Client: My target is a glycine zipper family protein from Flavobacteriaceae: MNIKNAIEIIEKLVTQTNNKRELKVYKKFIAILDNLKNRELSAAQVLEIEDELKTLDLSSNPENKRRYYYKKLSTFKQFLKDEFSFVSKGYYTAIGMSVGMCLGLAFGTSFGASGTSSGLVIGMAVGMVIGRLKDQEAEKQNRVLN

My starting minibinder is: SKVQEAKDELLKIVTKGGDTSPPRAEADQLEAALAPNDDFLKDSIKLYEEIVAAVSTPEQKEALEALLQFLKAMLQHHKNN

This is the structural model for those sequences.
């Protein structure tokens, strides 16, 4: 399944519903597929994406379309990150803040309540700085999907 | 909301019932960074579960479980809306 055909399938789903939550999923899916279509991808990368789109089974007629396509979108975003390091805007900052806070809490418990609170604050700040640098690198490398 | 309840519980645990003002700004920033993007939440939760499994002290586990529940509440809210 090529990227254009996947867009056409999801666009058809957009026309078949008035459910706002369902439409939100479809529009996100189309935005990612449009981003990929407009990228300078190698022939090997295009084949990998086409194989993944085929595996997702986007032409199914499930009873709960929102839940089905939400899961398929999540699977597809994970594939893009795993195979090409493509990420949403701000990904590394968010993960950096999250991991930094987690590790800061873990270290901080050794120094009592004041250490736990301070560890959270310091760990998040360090993680955020590292994450911002990684996001800037991803932007320069054209790995950001939005 | 369940997200706010989980945040308040985290801050209570982290400060041991003391002044929650210093860490509250960071918890709010984390919420703002993670809540719009369930991929960020899912990846953070996966990493947290690995770290929680690796820590050995009850105090470390209590603090990290509170943070984990904050992330899970955000993910559940996103799935429901």
């Amino acid at each position: 399944m090529n990227i254009k055909n996947a867009i056409e399938i999801i666009e058809k789903l957009v026309t078949q519903t008035n459910n706002k939550r369902e439409l939100k999923v479809y529009k996100k899916f189309i935005a990612i597929l449009d981003n990929l279509k407009n990228r300078e991808l190698s022939a090997a990368q295009v084949l990998e994406i086409e194989d993944e789109l085929k595996t997702l089974d986007l032409s199914s007629n499930p009873e709960n379309k929102r839940r089905y396509y939400y899961k398929k979108l999540s699977t597809f975003k994970q594939f893009l990150k795993d195979e090409f390091s493509f990420v949403s805007k701000g990904y590394y900052t968010a993960i950096g803040m999250s991991v930094g806070m987690c590790l800061g809490l873990a270290f901080g418990t050794s120094f009592g309540a004041s250490g736990t609170s301070s560890g959270l604050v310091i760990g998040m700040a360090v993680g955020m700085v590292i994450g911002r640098l990684k996001d800037q690198e991803a932007e320069k490398q054209n790995r950001v999907l939005n | 909301s369940k997200v706010q309840e989980a945040k308040d519980e985290l801050l209570k645990i982290v400060t041991k019932g003391g002044d929650t003002s210093p860490p509250r700004a960071e918890a709010d920033q984390l919420e703002a960074a993670l809540a719009p993007n369930d991929d960020f939440l899912k990846d953070s939760i996966k990493l947290y579960e690995e770290i929680v499994a690796a820590v050995s002290t009850p105090e470390q586990k209590e603090a990290l479980e509170a943070l984990l529940q904050f992330l899970k509440a955000m993910l559940q809210h996103h799935k429901n809306n």

How does it sit?

Consultant: It lies along the target's largely nonpolar helical surface. Binder Leu30 and Leu67 meet target Met101, while binder Val14 and Glu26 cover target Leu120. At a polar edge, binder Asp38 and Asp39 pair with target Lys77, and binder Asp43 with target Lys81. All structures and outcomes here are computed, not measured.

Client: Binder Thr15, in helix 1, grazes target Ser117. Does Thr15→Met weaken or strengthen the grip?

Consultant: It greatly weakens the predicted grip. No reliable pose emerges, and that faint original contact doesn't explain why.

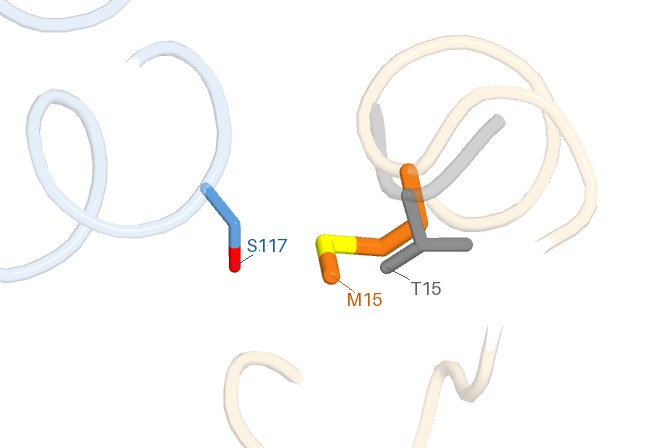
Thr15→Met overlaid on the earlier pose near target Ser117, with the old side chain gray, the new orange and target residues blue. Throughout, dashed lines are the polar contacts of just the one model drawn; a bond that most other predictions lack is treated as absent in the text.

Client: The binder's terminal Asn81 brushes target Arg21 and Arg66. Is Asn81→Arg expected to increase affinity?

Consultant: No, a large decrease is expected, with no convincing placement. The added positive charge may repel those arginines.

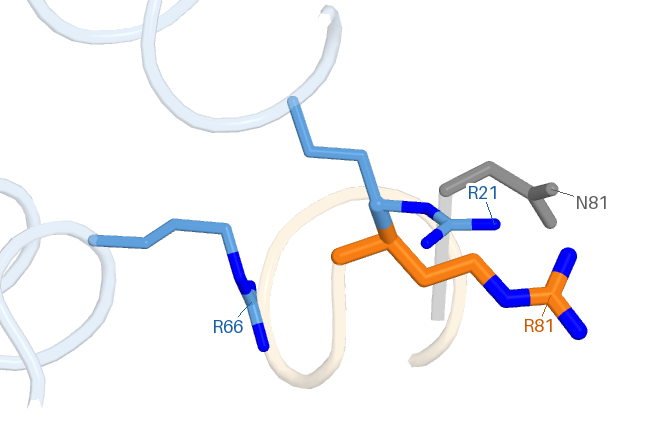
Asn81→Arg beside target Arg21 and Arg66.

Client: Binder Lys42, in helix 3, hydrogen-bonds to target Ser74. Any binding penalty from Lys42→Tyr?

Consultant: None; it's a large predicted bonus, and this becomes the running best. Tyr42 only skims target Tyr70, while binder Asn81 gains a backbone hydrogen bond to target Lys24. Removing a positive charge near a lysine-rich surface may be what helps.

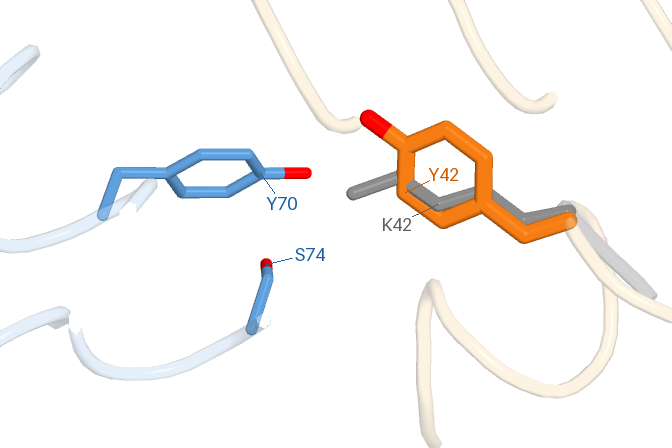
Lys42→Tyr with target Tyr70 and Ser74.

Client: Binder Asp38, in helix 3, rests against and hydrogen-bonds to target Tyr70, besides pairing with Lys77. If built, would Asp38→Arg beat the running best?

Consultant: Probably not; it would fall far short, with no dependable pose. Reversing the charge likely turns attraction to target Lys77 into repulsion.

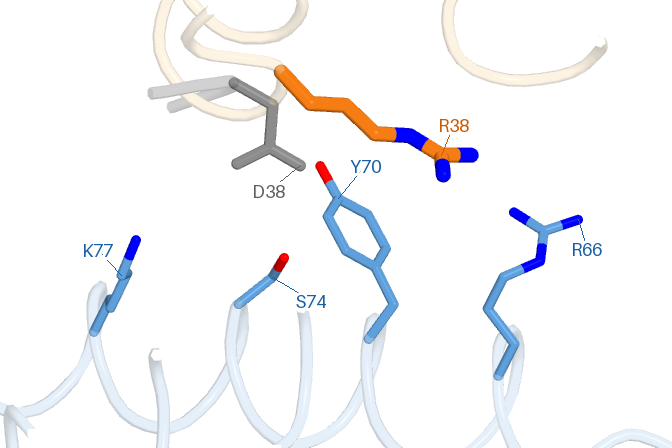
Asp38→Arg among target Arg66, Tyr70, Ser74 and Lys77.

Client: Binder Asn80, in helix 4, makes a backbone hydrogen bond to target Arg21. Does Asn80→Ile improve on the running best?

Consultant: No, predicted binding is on a par. Isoleucine merely brushes target Arg21 and Arg66, so that bond seems dispensable.

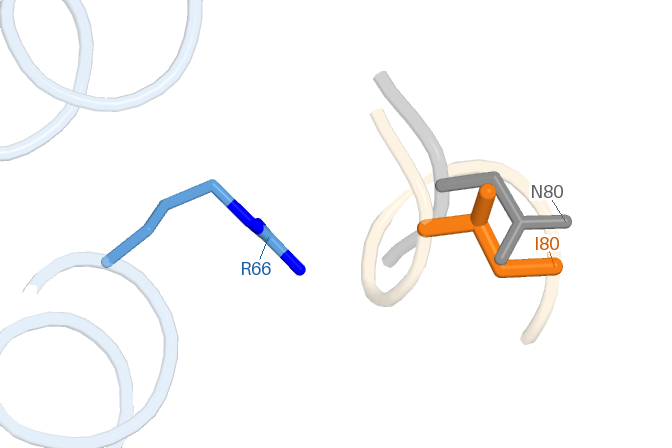
Asn80→Ile near target Arg66.

Client: Back at binder Asp38, with its target partners Tyr70 and Lys77, does Asp38→Met make a better binder?

Consultant: No, a worse one, as modelled. Methionine still leans on Tyr70 but loses the hydrogen bond and salt bridge, and binder Lys79 and Asn81 lose backbone bonds to the target. Packing alone apparently cannot replace the carboxylate.

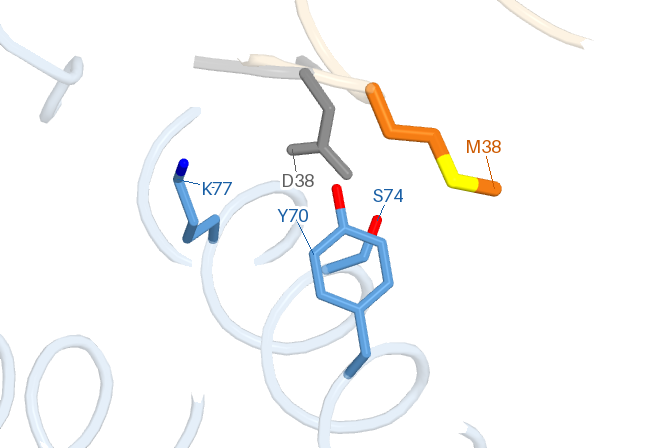
Asp38→Met with target Tyr70, Ser74 and Lys77.

Client: Binder loop residue Asn37 lightly touches target Lys77 and Ser88. Does Asn37→Leu loosen or tighten the grip?

Consultant: It is predicted to loosen it sharply, leaving no trustworthy pose. Perhaps the turn into helix 3 needs asparagine's small polar side chain.

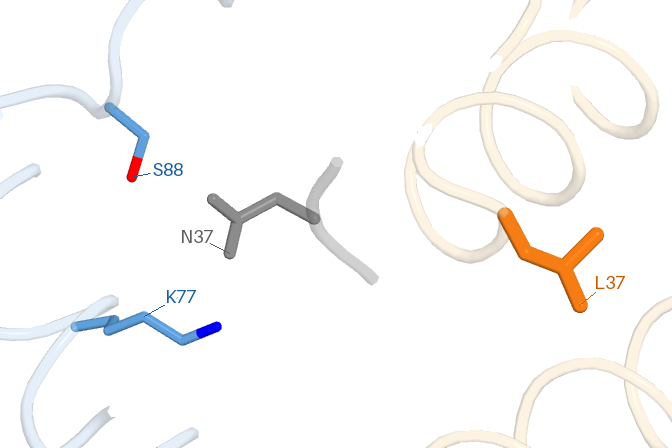
Asn37→Leu overlaid on the earlier pose, near target Lys77 and Ser88.

Client: Binder Phe40, in helix 3, lies against target Ser88, Gly90, Tyr91 and Ala94. Should Phe40→Ala raise affinity?

Consultant: Yes, an increase is expected, and it joins Tyr42 in the running best. Ala40 nestles against target Tyr91, Ala94 and Ile95. Binder Asn37 now reaches target Ala94, and binder Asp39 reaches target Ser88 and Tyr91, though some contacts elsewhere go. Less bulk plausibly lets this segment settle closer.

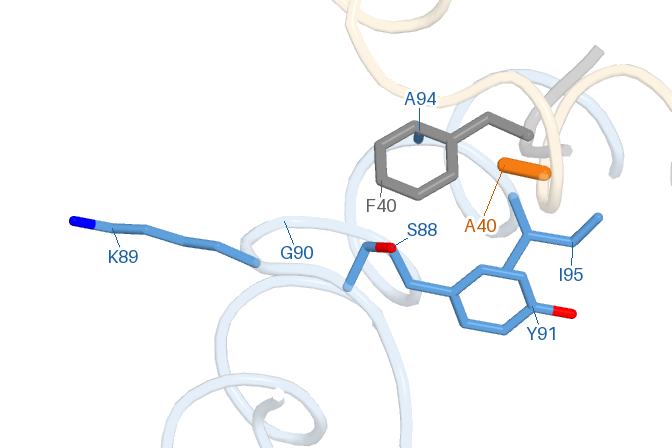
Phe40→Ala with target Ser88, Gly90, Tyr91, Ala94 and Ile95.

Client: Binder Pro36, in the loop, has no lasting target contact. Any penalty from Pro36→Asp?

Consultant: None predicted, and no bonus either, so proline stays. Binder Asn37 picks up target Tyr91, but the aspartate finds no steady partner.

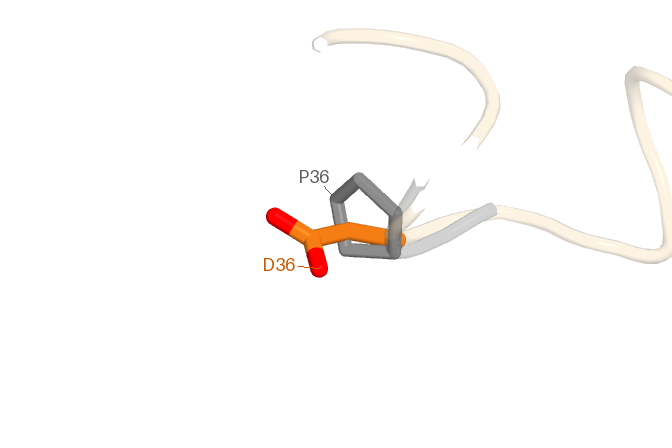
Pro36→Asp, with no target residue close enough to draw.

Client: Binder Asn81 now grazes target Arg21, Lys24 and Arg66. Would an Asn81→Asp variant beat the running best?

Consultant: Probably not; they'd be even. A salt bridge to target Lys24 forms, but may be worth little at a mobile chain end.

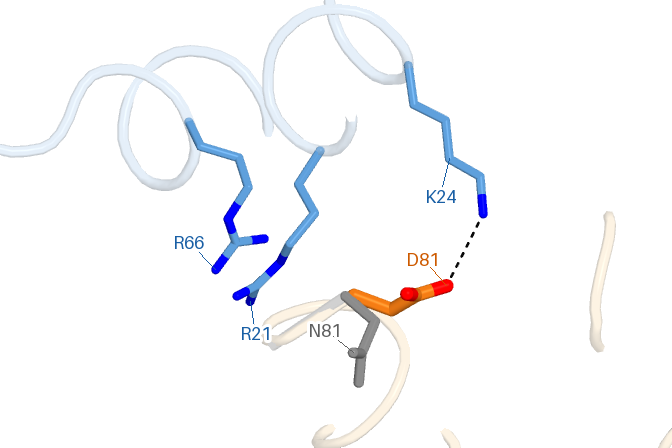
Asn81→Asp among target Arg21, Lys24 and Arg66.

Client: Binder Ser44, in helix 3, hydrogen-bonds to target Ser98. Does binding improve with Ser44→Ala?

Consultant: No, computed binding is level with the running best. Alanine skims target Ile95 and Ser98, and binder Tyr48 also loses a hydrogen bond to Ser98, suggesting these bonds add little.

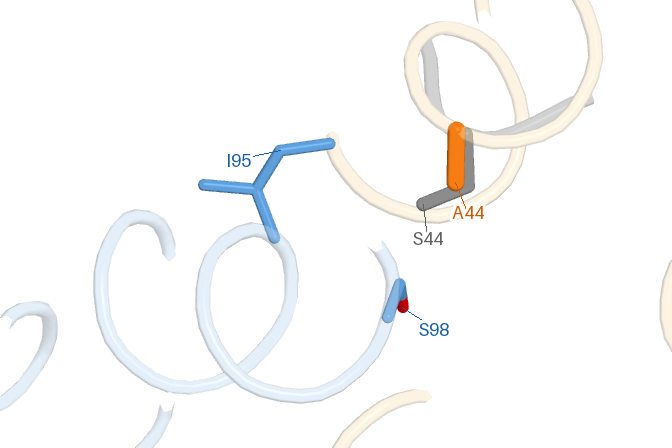
Ser44→Ala beside target Ile95 and Ser98.

Client: This step pairs Pro36→Asp with Tyr48→Ala. Binder Pro36 has no steady partner; Tyr48, in helix 3, contacts target Ser98 and Cys102, hydrogen-bonding to the serine's side chain and backbone. Does the pair make a better binder?

Consultant: Yes, it is predicted to, and both enter the running best. Asp36 just reaches target Lys28, and Ala48 target Cys102. Since Pro36→Asp alone was neutral, relief of crowding at position 48 is plausible, but no variant isolates that substitution.

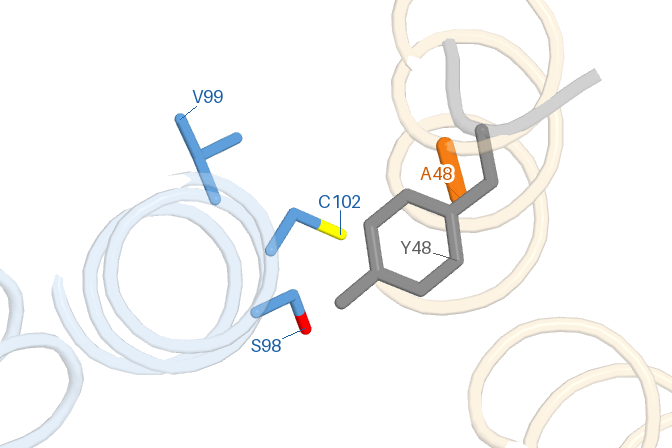
Tyr48→Ala with target Ser98, Val99 and Cys102.

Client: Binder Leu71, in helix 4, scarcely meets target Ser98. Does Leu71→Tyr weaken or strengthen the grip?

Consultant: Neither; the modelled grip is essentially unchanged. Tyrosine lies against target Ser98 and Cys102 and hydrogen-bonds to the Ser98 backbone. Contacts lost at target Leu105 and Leu120 may offset that.

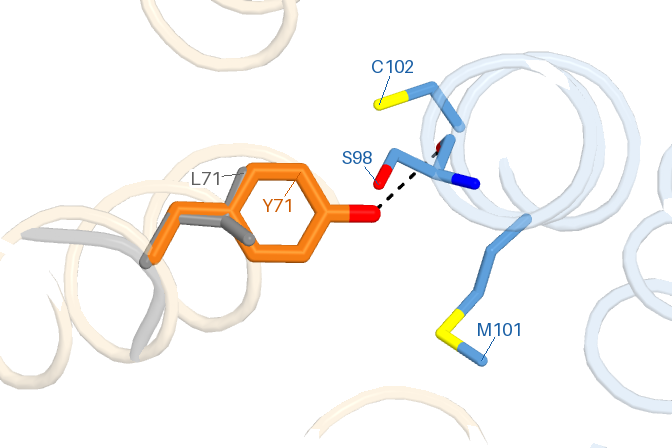
Leu71→Tyr with target Ser98, Met101 and Cys102.

Client: Binder Ala40 currently sits against target Tyr91 and Ile95. Is Ala40→Leu expected to increase affinity?

Consultant: No, a decrease is expected. Leucine touches both plus target Ala94, but binder Ala33 loses Ala94, and binder Asn37 switches its hydrogen bond from target Lys89 to Ser88. Like phenylalanine, it seems to displace its neighbours.

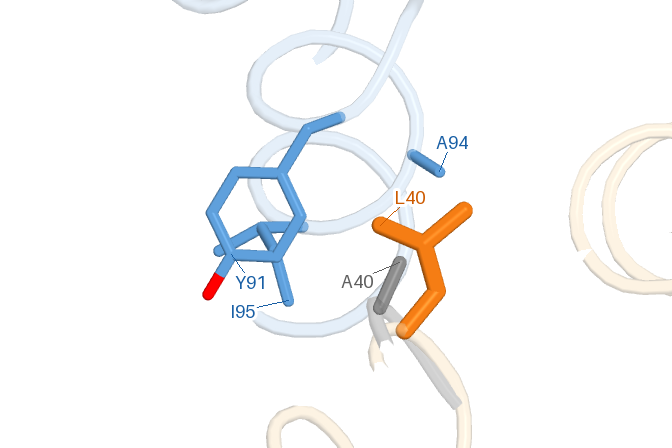
Ala40→Leu against target Tyr91, Ala94 and Ile95.

Client: Binder Asp39, in helix 3, contacts target Lys77 and Tyr91 and hydrogen-bonds to Ser88. Any cost to Asp39→Ala?

Consultant: No predicted cost, and no gain. Alanine keeps the Tyr91 contact, so this carboxylate appears optional.

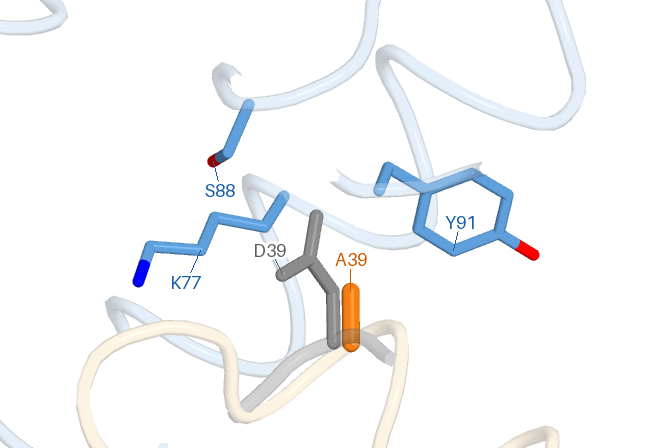
Asp39→Ala with target Lys77, Ser88 and Tyr91.

Client: Binder Glu59, in helix 4, rests on target Thr109. If built, would Glu59→Tyr outdo the running best?

Consultant: Probably not; expect a tie. The ring keeps Thr109 and adds target Thr116, while gains and losses elsewhere may cancel.

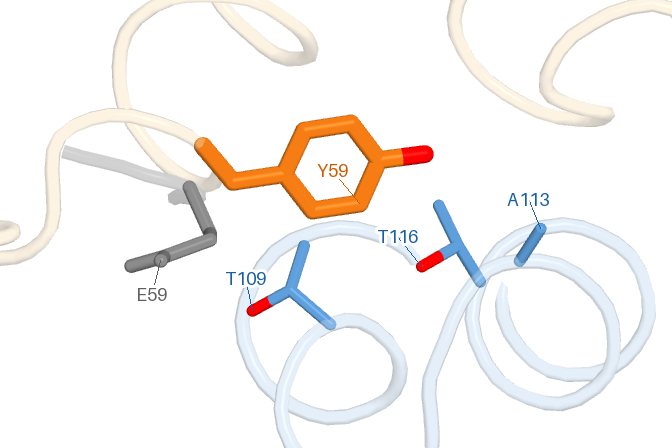
Glu59→Tyr near target Thr109, Ala113 and Thr116.

Client: Binder Glu26, in helix 2, touches target Leu120, Val121 and Met124. Binder Lys79, in helix 4, touches target Tyr70 and bonds through its backbone to Arg66. Do Glu26→Ala and Lys79→Glu together improve binding?

Consultant: No, predicted binding matches the running best. Ala26 keeps Val121 and Met124, binder Leu10 takes up Leu120, and Glu79 retains both contacts, so neither original side chain looks essential.

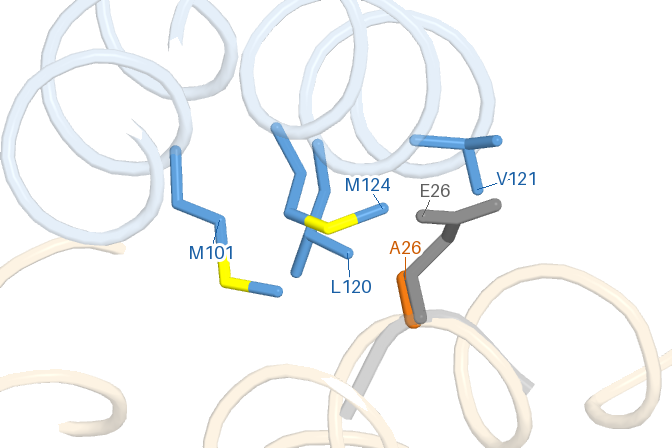
Glu26→Ala with target Met101, Leu120, Val121 and Met124.

Client: Binder Pro22, in helix 2, brushes target Val121. Does Pro22→Trp make a better binder?

Consultant: No, it's predicted to be no different. Tryptophan spreads over target Ser118 and Val121, but binder Pro23 loses target Leu120, possibly an even trade.

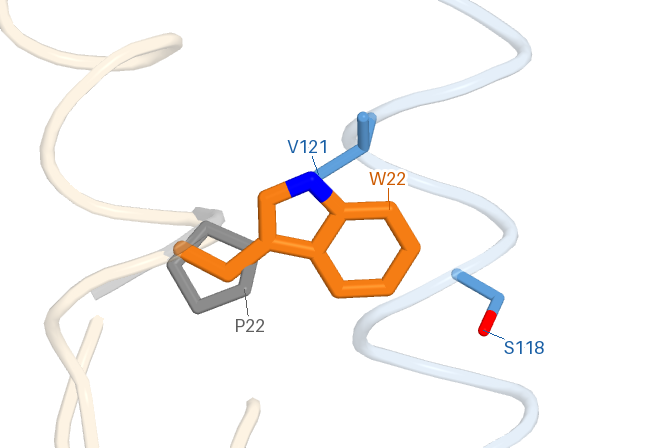
Pro22→Trp beside target Ser118 and Val121.

Client: Which design comes out best overall?

Consultant: The one carrying Pro36→Asp, Phe40→Ala, Lys42→Tyr and Tyr48→Ala, with a confidently modelled interface and far better predicted binding than the start: SKVQEAKDELLKIVTKGGDTSPPRAEADQLEAALADNDDALYDSIKLAEEIVAAVSTPEQKEALEALLQFLKAMLQHHKNN

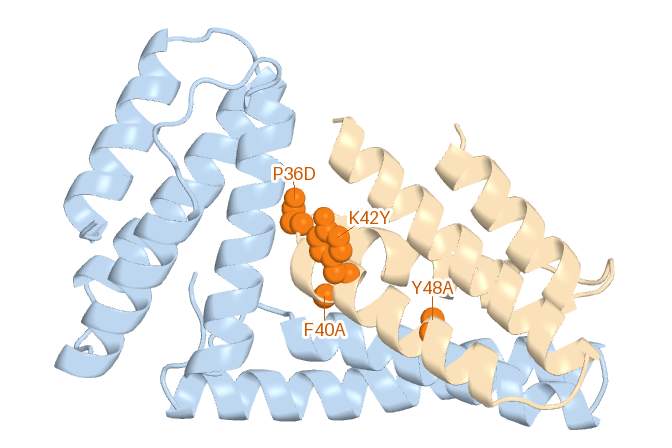
The final complex, with the target pale blue, the binder pale orange and side chains that differ from the start as orange spheres.

Client: What does this target want from a binder?

Consultant: The predictions favor a nonpolar face with a polar rim. Binder Val14, Leu30, Ile51, Leu64 and Leu67 cover the target around Met97, Met101, Cys102, Leu105 and Leu120, although no substitution probes them. At the rim, they favor aspartate at binder position 38 by target Tyr70, asparagine over leucine at 37, and tyrosine over lysine at 42, while binder Asp43 keeps its salt bridge to target Lys81.

Along helix 3 they favor small side chains: alanine at 40 and, together with Asp36, at 48. They disfavor bulk at 40, methionine at 15, and arginine at 38 or 81, where the target is already positive. Extra aromatic contacts at 22, 59 or 71 bring no predicted gain.